Student: Which surface of the target does this nanobody cover? The target is a winged helix-turn-helix domain-containing protein from Gammaproteobacteria.

Its sequence is: MNRKHLSNASANAQRKRLLEALKSLGAVNTLYARDRLNIMAPAPRVKELREQGHLIHTDRISITDQNGFLHRNVARYVLIQLAGEKTEK

The starting nanobody is: QVQLQESGGGLVAAGGSLRLSCAASGNTSGLVAMGWYRQAPGKERELVASITNDGSTDYADSVKGRFTISRDNAKNTVYLAMASLKPEDTAVYYCAAYVLRIIDALGVFAKVNNYWGQGTQVTVSS

Predicted starting complex, target first:
């Protein structure tokens, strides 16, 4: 099985993908991060983003995956404010 | 969808205190955080304080130790207690609400929408 296009796993690359998803969607849960962003452990990446000054909320949700299995207490990360962002308008 | 009503602004002498309130109404399902921003004349709007549903808070450095954000979970109301006010705190203060909306049938994809109040003036005289 060819994994090379999914193997960009450096912490820096993971943070970039996670931040772009947070900017685009506003929120990313752990199942999405693992399945769609190839980030197996998103919590350390979120901690690093917070250290960079991004305001990110975490809550817990229950989510049914595409195979019908229920996952409880899944972390969901919600972007409130980017570091240094100006909100003129 | 979501309406925000601020109150509590006014004129106060330097060193004084004010308490701002903001009540959210309308379709508040999915509300995940509320906050306060301010905009002084000729300046860009800046975050003052925010609070999440679980009570986590964040503050601008310029207000830490003087301002306290709090929330009444039952009323979808956020408060900003402002103490030791300085003339540089003079601004229009805007309430903000962050609402998560599900955009697919399974709830896997969501988008955060921001809603703003009309603002309340705070003026701190020297």
């Amino acid at each position: 099985m060819n994994r090379k296009h999914l193997s960009n796993a450096s912490a820096n690359a993971q943070r970039k993908r996670l931040l772009e998803a947070l900017k685009s969607l506003g929120a990313v849960n752990t199942l999405y991060a693992r399945d769609r962003l190839n980030i197996m452990a998103p919590a350390p990446r979120v901690k690093e983003l917070r250290e960079q000054g991004h305001l990110i909320h975490t809550d817990r949700i229950s989510i049914t995956d595409q195979n019908g299995f229920l996952h409880r207490n899944v972390a969901r990360y919600v972007l409130i404010q980017l570091a240094g962002e100006k909100t003129e308008k | 969808q979501v309406q925000l009503q601020e109150s509590g602004g006014g004129l106060v002498a330097a060193g004084g205190s004010l308490r701002l309130s903001c009540a959210a109404s309308g379709n508040t399902s999915g509300l995940v955080a509320m906050g306060w921003y301010r905009q002084a004349p000729g300046k860009e709007r800046e975050l003052v304080a925010s609070i999440t549903n679980d009570g986590s808070t964040d503050y601008a450095d310029s207000v830490k130790g003087r301002f306290t954000i709090s929330r009444d979970n039952a009323k979808n109301t956020v408060y900003l207690a402002m103490a030791s006010l300085k003339p540089e705190d003079t601004a229009v203060y805007y309430c903000a609400a962050y609402v998560l909306r599900i955009i697919d049938a399974l709830g896997v994809f969501a988008k955060v929408n921001n809603y703003w109040g009309q603002g309340t003036q705070v003026t701190v005289s020297s």

Tutor: The site spans the target's strands and the helices and loops beside them. Every structure and outcome here is computed, and none comes from a binding measurement. Numbering runs sequentially along each chain, without an antibody scheme. Replacements are always in the binder, and each mutant is built on and compared with the running best, initially the starting nanobody.

Student: Which direction does affinity move with A110V, in CDR3?

Tutor: Nowhere much, by prediction. Neither the alanine nor the bulkier valine version settles reliably on the target, so there are no trustworthy contacts to compare. The starting design stays.

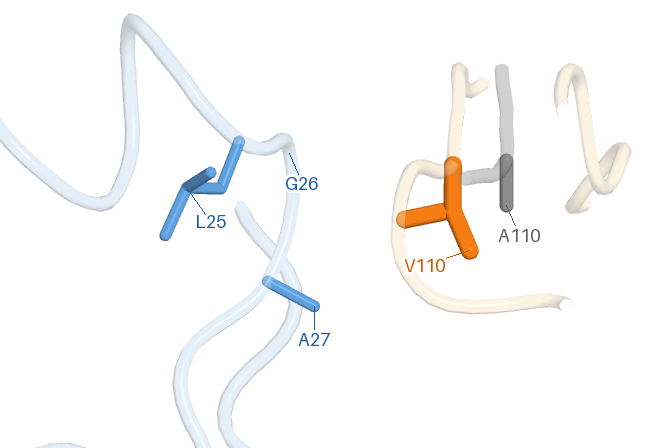
A110V near target L25, G26 and A27, with the old binder laid onto the new pose; the old side chain is gray, the new one orange and the target's residues blue. Here and below, any dashes link polar atoms that lie close in one sampled model; some don't hold up in repeat predictions, and the text doesn't count them.

Student: Does L100F, also in CDR3, strengthen the binder's hold?

Tutor: No, predicted binding gets weaker. The placement is uncertain with either leucine or the aromatic ring, so contacts cannot say why.

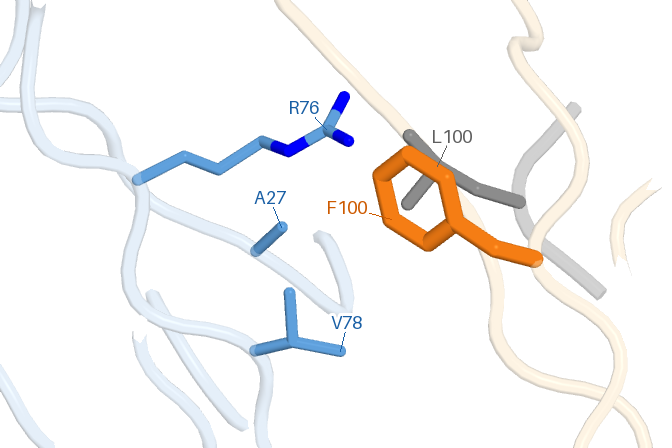
L100F with target A27, R76 and V78.

Student: Is binding worse or better with F109R, in the same loop?

Tutor: Better, in the prediction. A definite pose emerges, with R109 hydrogen-bonding to the backbone of target S24. Arginine offers donors that phenylalanine lacks, which may help locate the loop. This mutant becomes the running best.

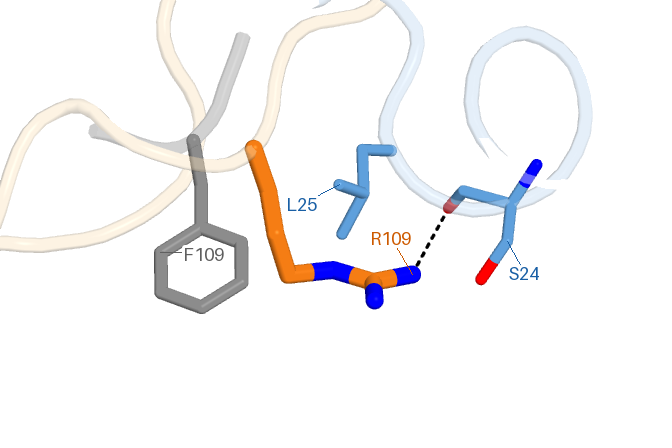
F109R beside target S24 and L25, with the old binder laid onto the new pose.

Student: Where does affinity go with I102Q+V108A+R109F?

Tutor: Downward, as modelled, and the pose becomes unreliable. Previously I102 grazes target R76, V108 brushes target L25 and A27, and R109 makes its hydrogen bond. Undoing the helpful arginine is a plausible cause, but the other CDR3 replacements may contribute.

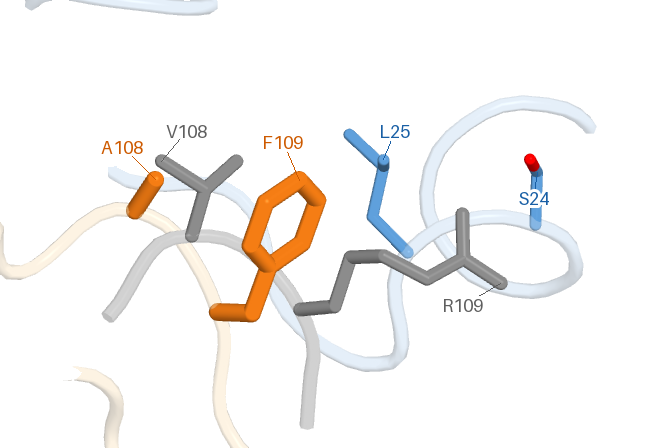
R109F and V108A with target S24 and L25.

Student: Does D54R, in CDR2, tighten the grip?

Tutor: No, computed binding is far weaker. D54 forms a salt bridge with target R50 and a hydrogen bond to the backbone of target T58. Arginine puts a positive charge where a negative one pairs well, which probably explains why no dependable pose remains.

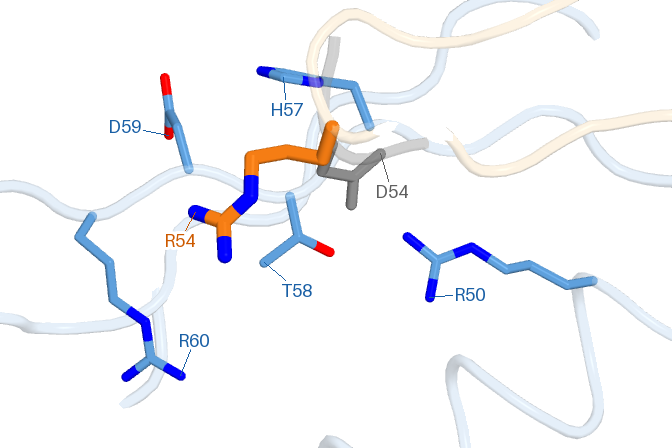
D54R near target R50, H57, T58, D59 and R60, with the mutant laid onto the earlier pose.

Student: Is L100I worse or better for binding?

Tutor: Worse, the predictions say. L100 rests against target V78, whereas the isoleucine mutant has no clear placement. The residues are equally large and similarly greasy, so shape may matter: isoleucine branches closer to the backbone.

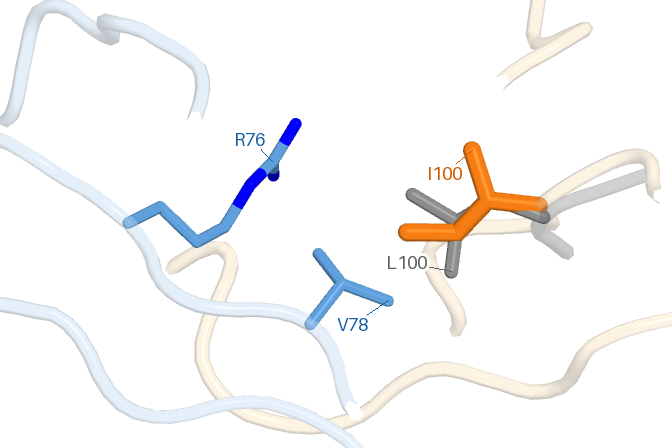
L100I with target R76 and V78.

Student: Which way does V32W+L100K+N114L move affinity?

Tutor: Steeply downward in the model, with no settled pose. V32, in CDR1, lies against target H57 and I80, L100 against target V78, and N114, in CDR3, skims target T87 and E88. Tryptophan could crowd its site, and lysine brings charge to a nonpolar contact, but their effects cannot be separated.

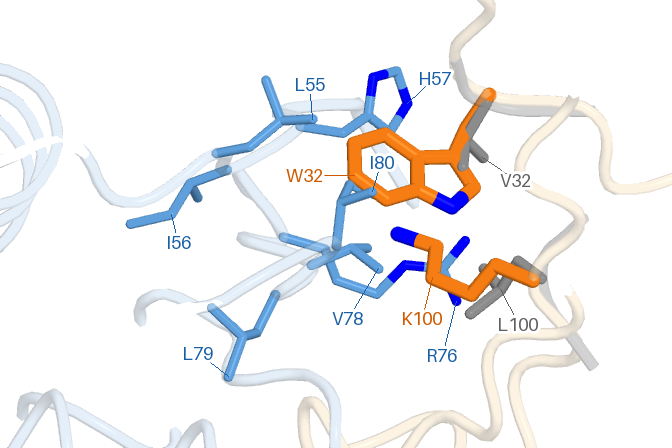
V32W and L100K near target L55, H57, V78 and I80, with the mutant laid onto the earlier pose.

Student: Does D58K, in CDR2, strengthen binding?

Tutor: Yes, predicted binding is far stronger, making this the running best. D58 only grazes target G53. K58 lies along target L55, Q81 and A83 and hydrogen-bonds to the backbone of target L82, A83 and E85. Lysine's long carbon stem and amino tip seem suited to covering a surface while reaching backbone carbonyls.

The wider interface shifts too. Binder L47 meets target Q81, binder S50 hydrogen-bonds to that glutamine, and D54 gains a hydrogen bond to target H57. Binder E44 loses a salt bridge to target K86, and R109 loses its bond to target S24.

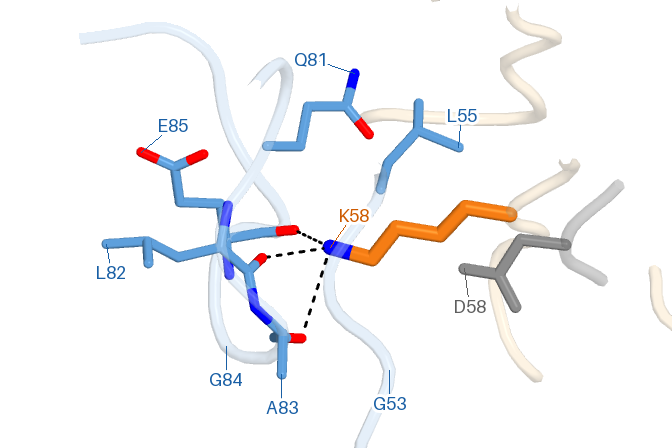
D58K with target G53, L55 and the stretch from Q81 to E85.

Student: Is binding worse or better with T57V, next door?

Tutor: Neither; it is predicted to be about the same. Threonine and valine have similar shapes, and each only brushes target L55, so the hydroxyl seems to add little. The running best keeps threonine.

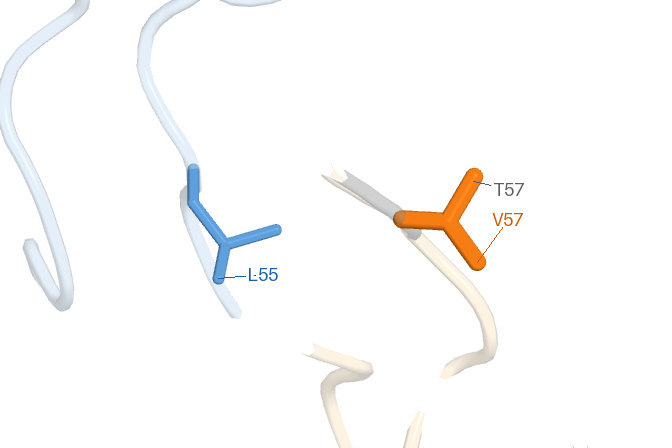
T57V beside target L55.

Student: What direction does affinity take with D54G?

Tutor: Sharply downward, as computed. D54 pairs with target R50 and nestles against target H57 and T58, hydrogen-bonding to both. Glycine keeps only a faint touch on H57. Binder S56 also loses its hydrogen bond to target R50, and K58 its packing against target A83. The aspartate appears to anchor its neighbours as well as itself.

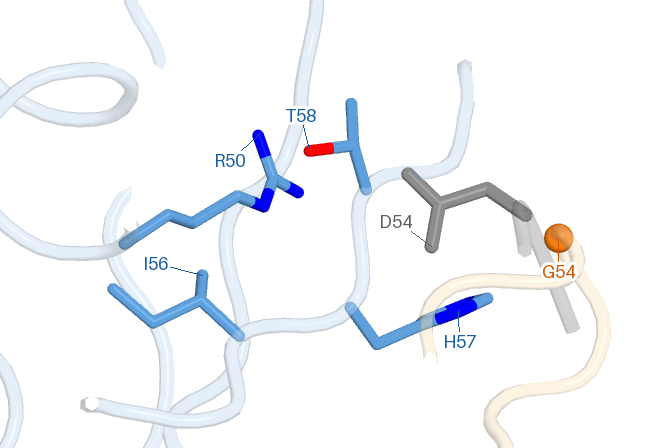
D54G with target R50, I56, H57 and T58.

Student: Does S50H+D54E+Y98F improve the hold?

Tutor: No, it is expected to be much weaker. Binder S50 and Y98, the latter in CDR3, both hydrogen-bond to target Q81. Histidine instead leans on target L55, while phenylalanine keeps tyrosine's contact with target I80 but lacks the hydroxyl. E54 retains the charge yet loses the salt bridge and hydrogen bonds, perhaps because it is too long. Binder A33, L47 and T52 lose packing too, so no single replacement can take the blame.

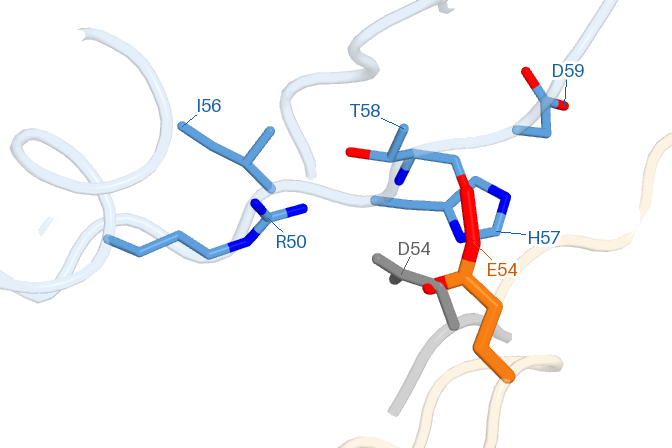
D54E with target R50, I56, H57, T58 and D59.

Student: Is binding worse or better with S50G+D54V+R109I?

Tutor: Far worse by prediction, and the pose is no longer credible. Glycine cannot make serine's bond to target Q81, nor valine aspartate's polar contacts. R109 by now only skims target S24 and L25. Losing D54 could be enough, judging from D54G, though this mutant does not isolate it.

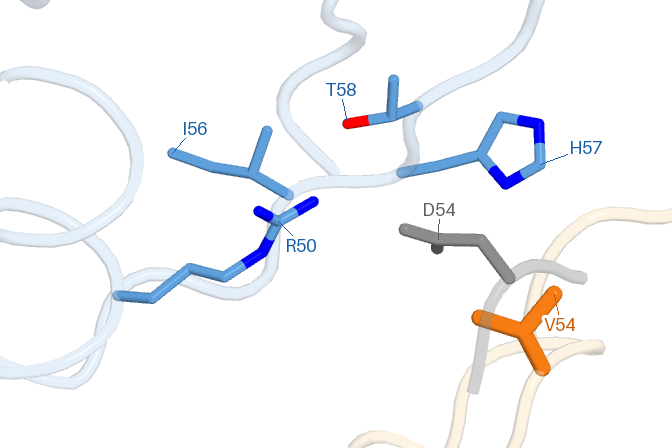
D54V with target R50, I56, H57 and T58.

Student: Which way does affinity move with L100F on the present running best?

Tutor: Downward again, in the model. L100 sits against target R76 and V78; phenylalanine keeps these and adds target A27. The contacts do not explain the loss, though with L100I it suggests a preference for leucine's shape.

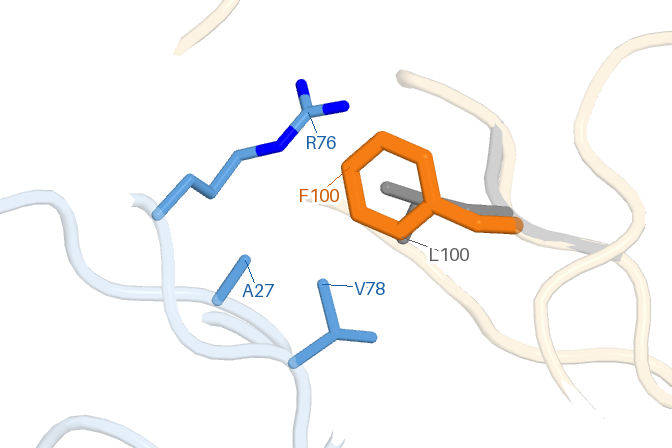
L100F with target A27, R76 and V78.

Student: Does V32L strengthen the interaction?

Tutor: No, predicted binding gets far weaker. Valine rests on target H57, and leucine also reaches target V78 and I80. Touching more need not mean fitting better. The extra length might strain a snug site, but the contacts alone don't show that.

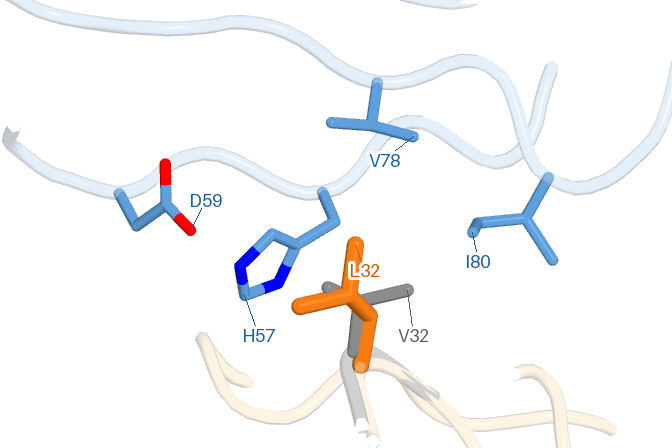
V32L with target H57, D59, V78 and I80.

Student: Is S56V+Y98Q+R109T worse or better?

Tutor: Much worse, as computed. V56, in CDR2, trades serine's hydrogen bond to target R50 for packing against R50 and L55. Q98 stays against target I80 but loses the bond to Q81, and T109 merely grazes target L25. Although V32 gains target I80, binder L47 and S50 let go of Q81, and K58 loses its bond to target A83. Disruption around Q81 may matter, but the blame cannot be divided.

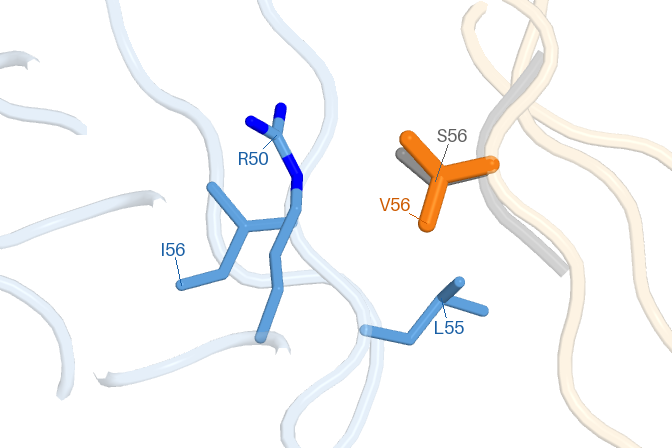
S56V with target R50, L55 and I56.

Student: Where does T52A, in CDR2, take affinity?

Tutor: A long way down, by prediction. Threonine fits against target L55 and H57, while alanine reaches only H57. V32 gains target I80, but D54 loses its hydrogen bond to H57 and its packing against target T58, and S56 its bond to target R50. Threonine probably braces the loop so those polar groups line up.

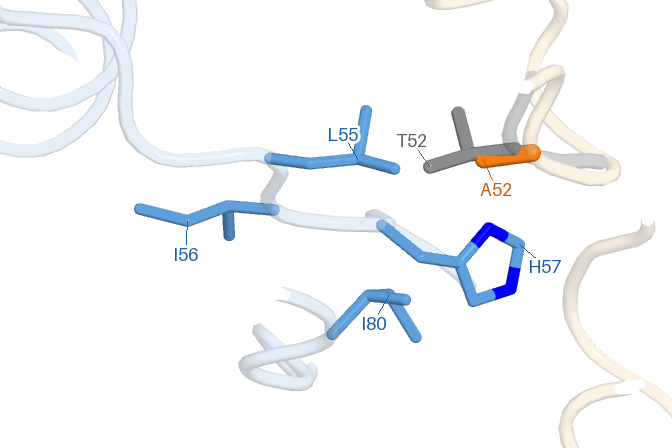
T52A with target L55, I56, H57 and I80.

Student: Does S56K+Y98R+L100I give a firmer hold?

Tutor: No, modelled binding is far weaker, without a reliable pose. The replaced residues contact target R50, I80, Q81, R76 and V78. L100I is already unfavorable alone, and arginine may be a poor substitute for a ring against I80. The lysine's own effect is unknown.

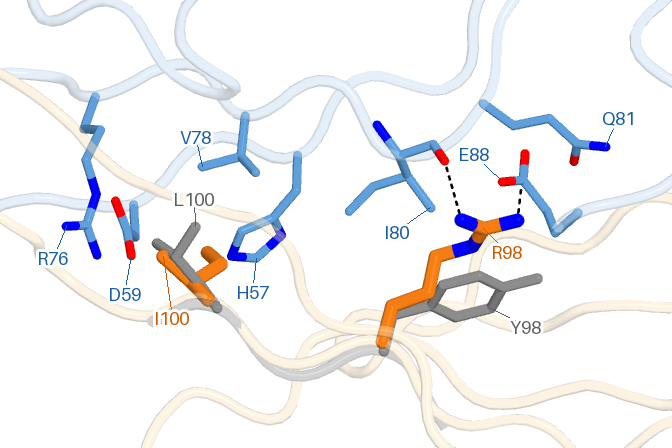
Y98R and L100I with target residues including R76, V78, I80 and Q81.

Student: Is binding worse or better with S56R+A110G+N114T?

Tutor: Better, in the prediction, so this becomes the running best. R56 gives up serine's hydrogen bond and lies against target R50, despite their like charges. Arginines can stack, which may offset the repulsion. G110 keeps alanine's backbone hydrogen bond with target L25, and position 114 has no steady contact either way. L100 exchanges target V78 for A27, and K58 loses packing against target A83. These contacts don't clearly explain the gain, and no replacement earns separate credit.

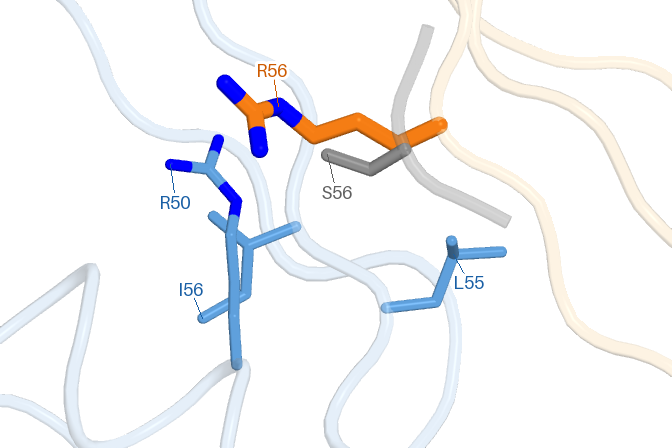
S56R with target R50, L55 and I56.

Student: Which design is best overall?

Tutor: That one, carrying S56R+D58K+F109R+A110G+N114T. It has a confidently modelled interface and is predicted to bind far better than the start.

Its sequence is: QVQLQESGGGLVAAGGSLRLSCAASGNTSGLVAMGWYRQAPGKERELVASITNDGRTKYADSVKGRFTISRDNAKNTVYLAMASLKPEDTAVYYCAAYVLRIIDALGVRGKVNTYWGQGTQVTVSS

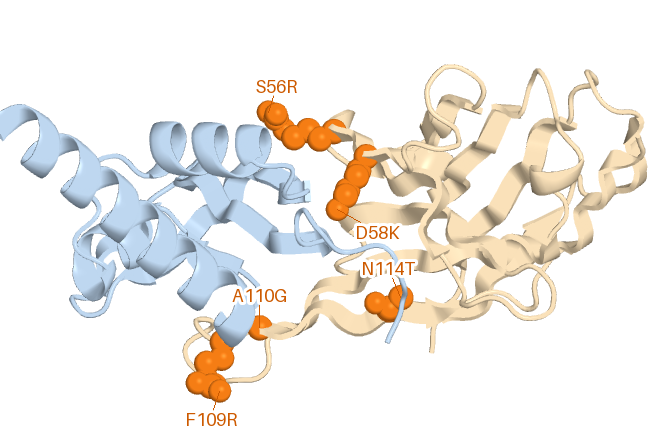
The whole final complex, with the target pale blue, the binder pale orange and side chains that differ from the start as orange spheres.

Student: So what does this target want from a binder?

Tutor: The predictions favor an interface built around CDR2: aspartate at 54 for target R50, H57 and T58, threonine at 52 against target L55 and H57, and lysine at 58 reaching the backbone of target L82 and A83. They also favor compact valine at 32 against target H57, and leucine at 100 beside target A27 and R76.

Target Q81 hydrogen-bonds with binder S50, Y98 and framework Y37, while Y98 and A33 cover target I80. Keeping those hydroxyls looks sensible, though S50 and Y98 change only in combinations and Y37 is untested. Framework L47 and W116 support the edge at target K86 and E88. Arginine at 109 helps early without keeping its hydrogen bond, and R56, G110 and T114 are favored only as a set.

The predictions argue against removing or reversing the charge at 54, trimming 52 to alanine, enlarging 32, or swapping leucine at 100 for isoleucine or phenylalanine, even where a replacement touches more of the target.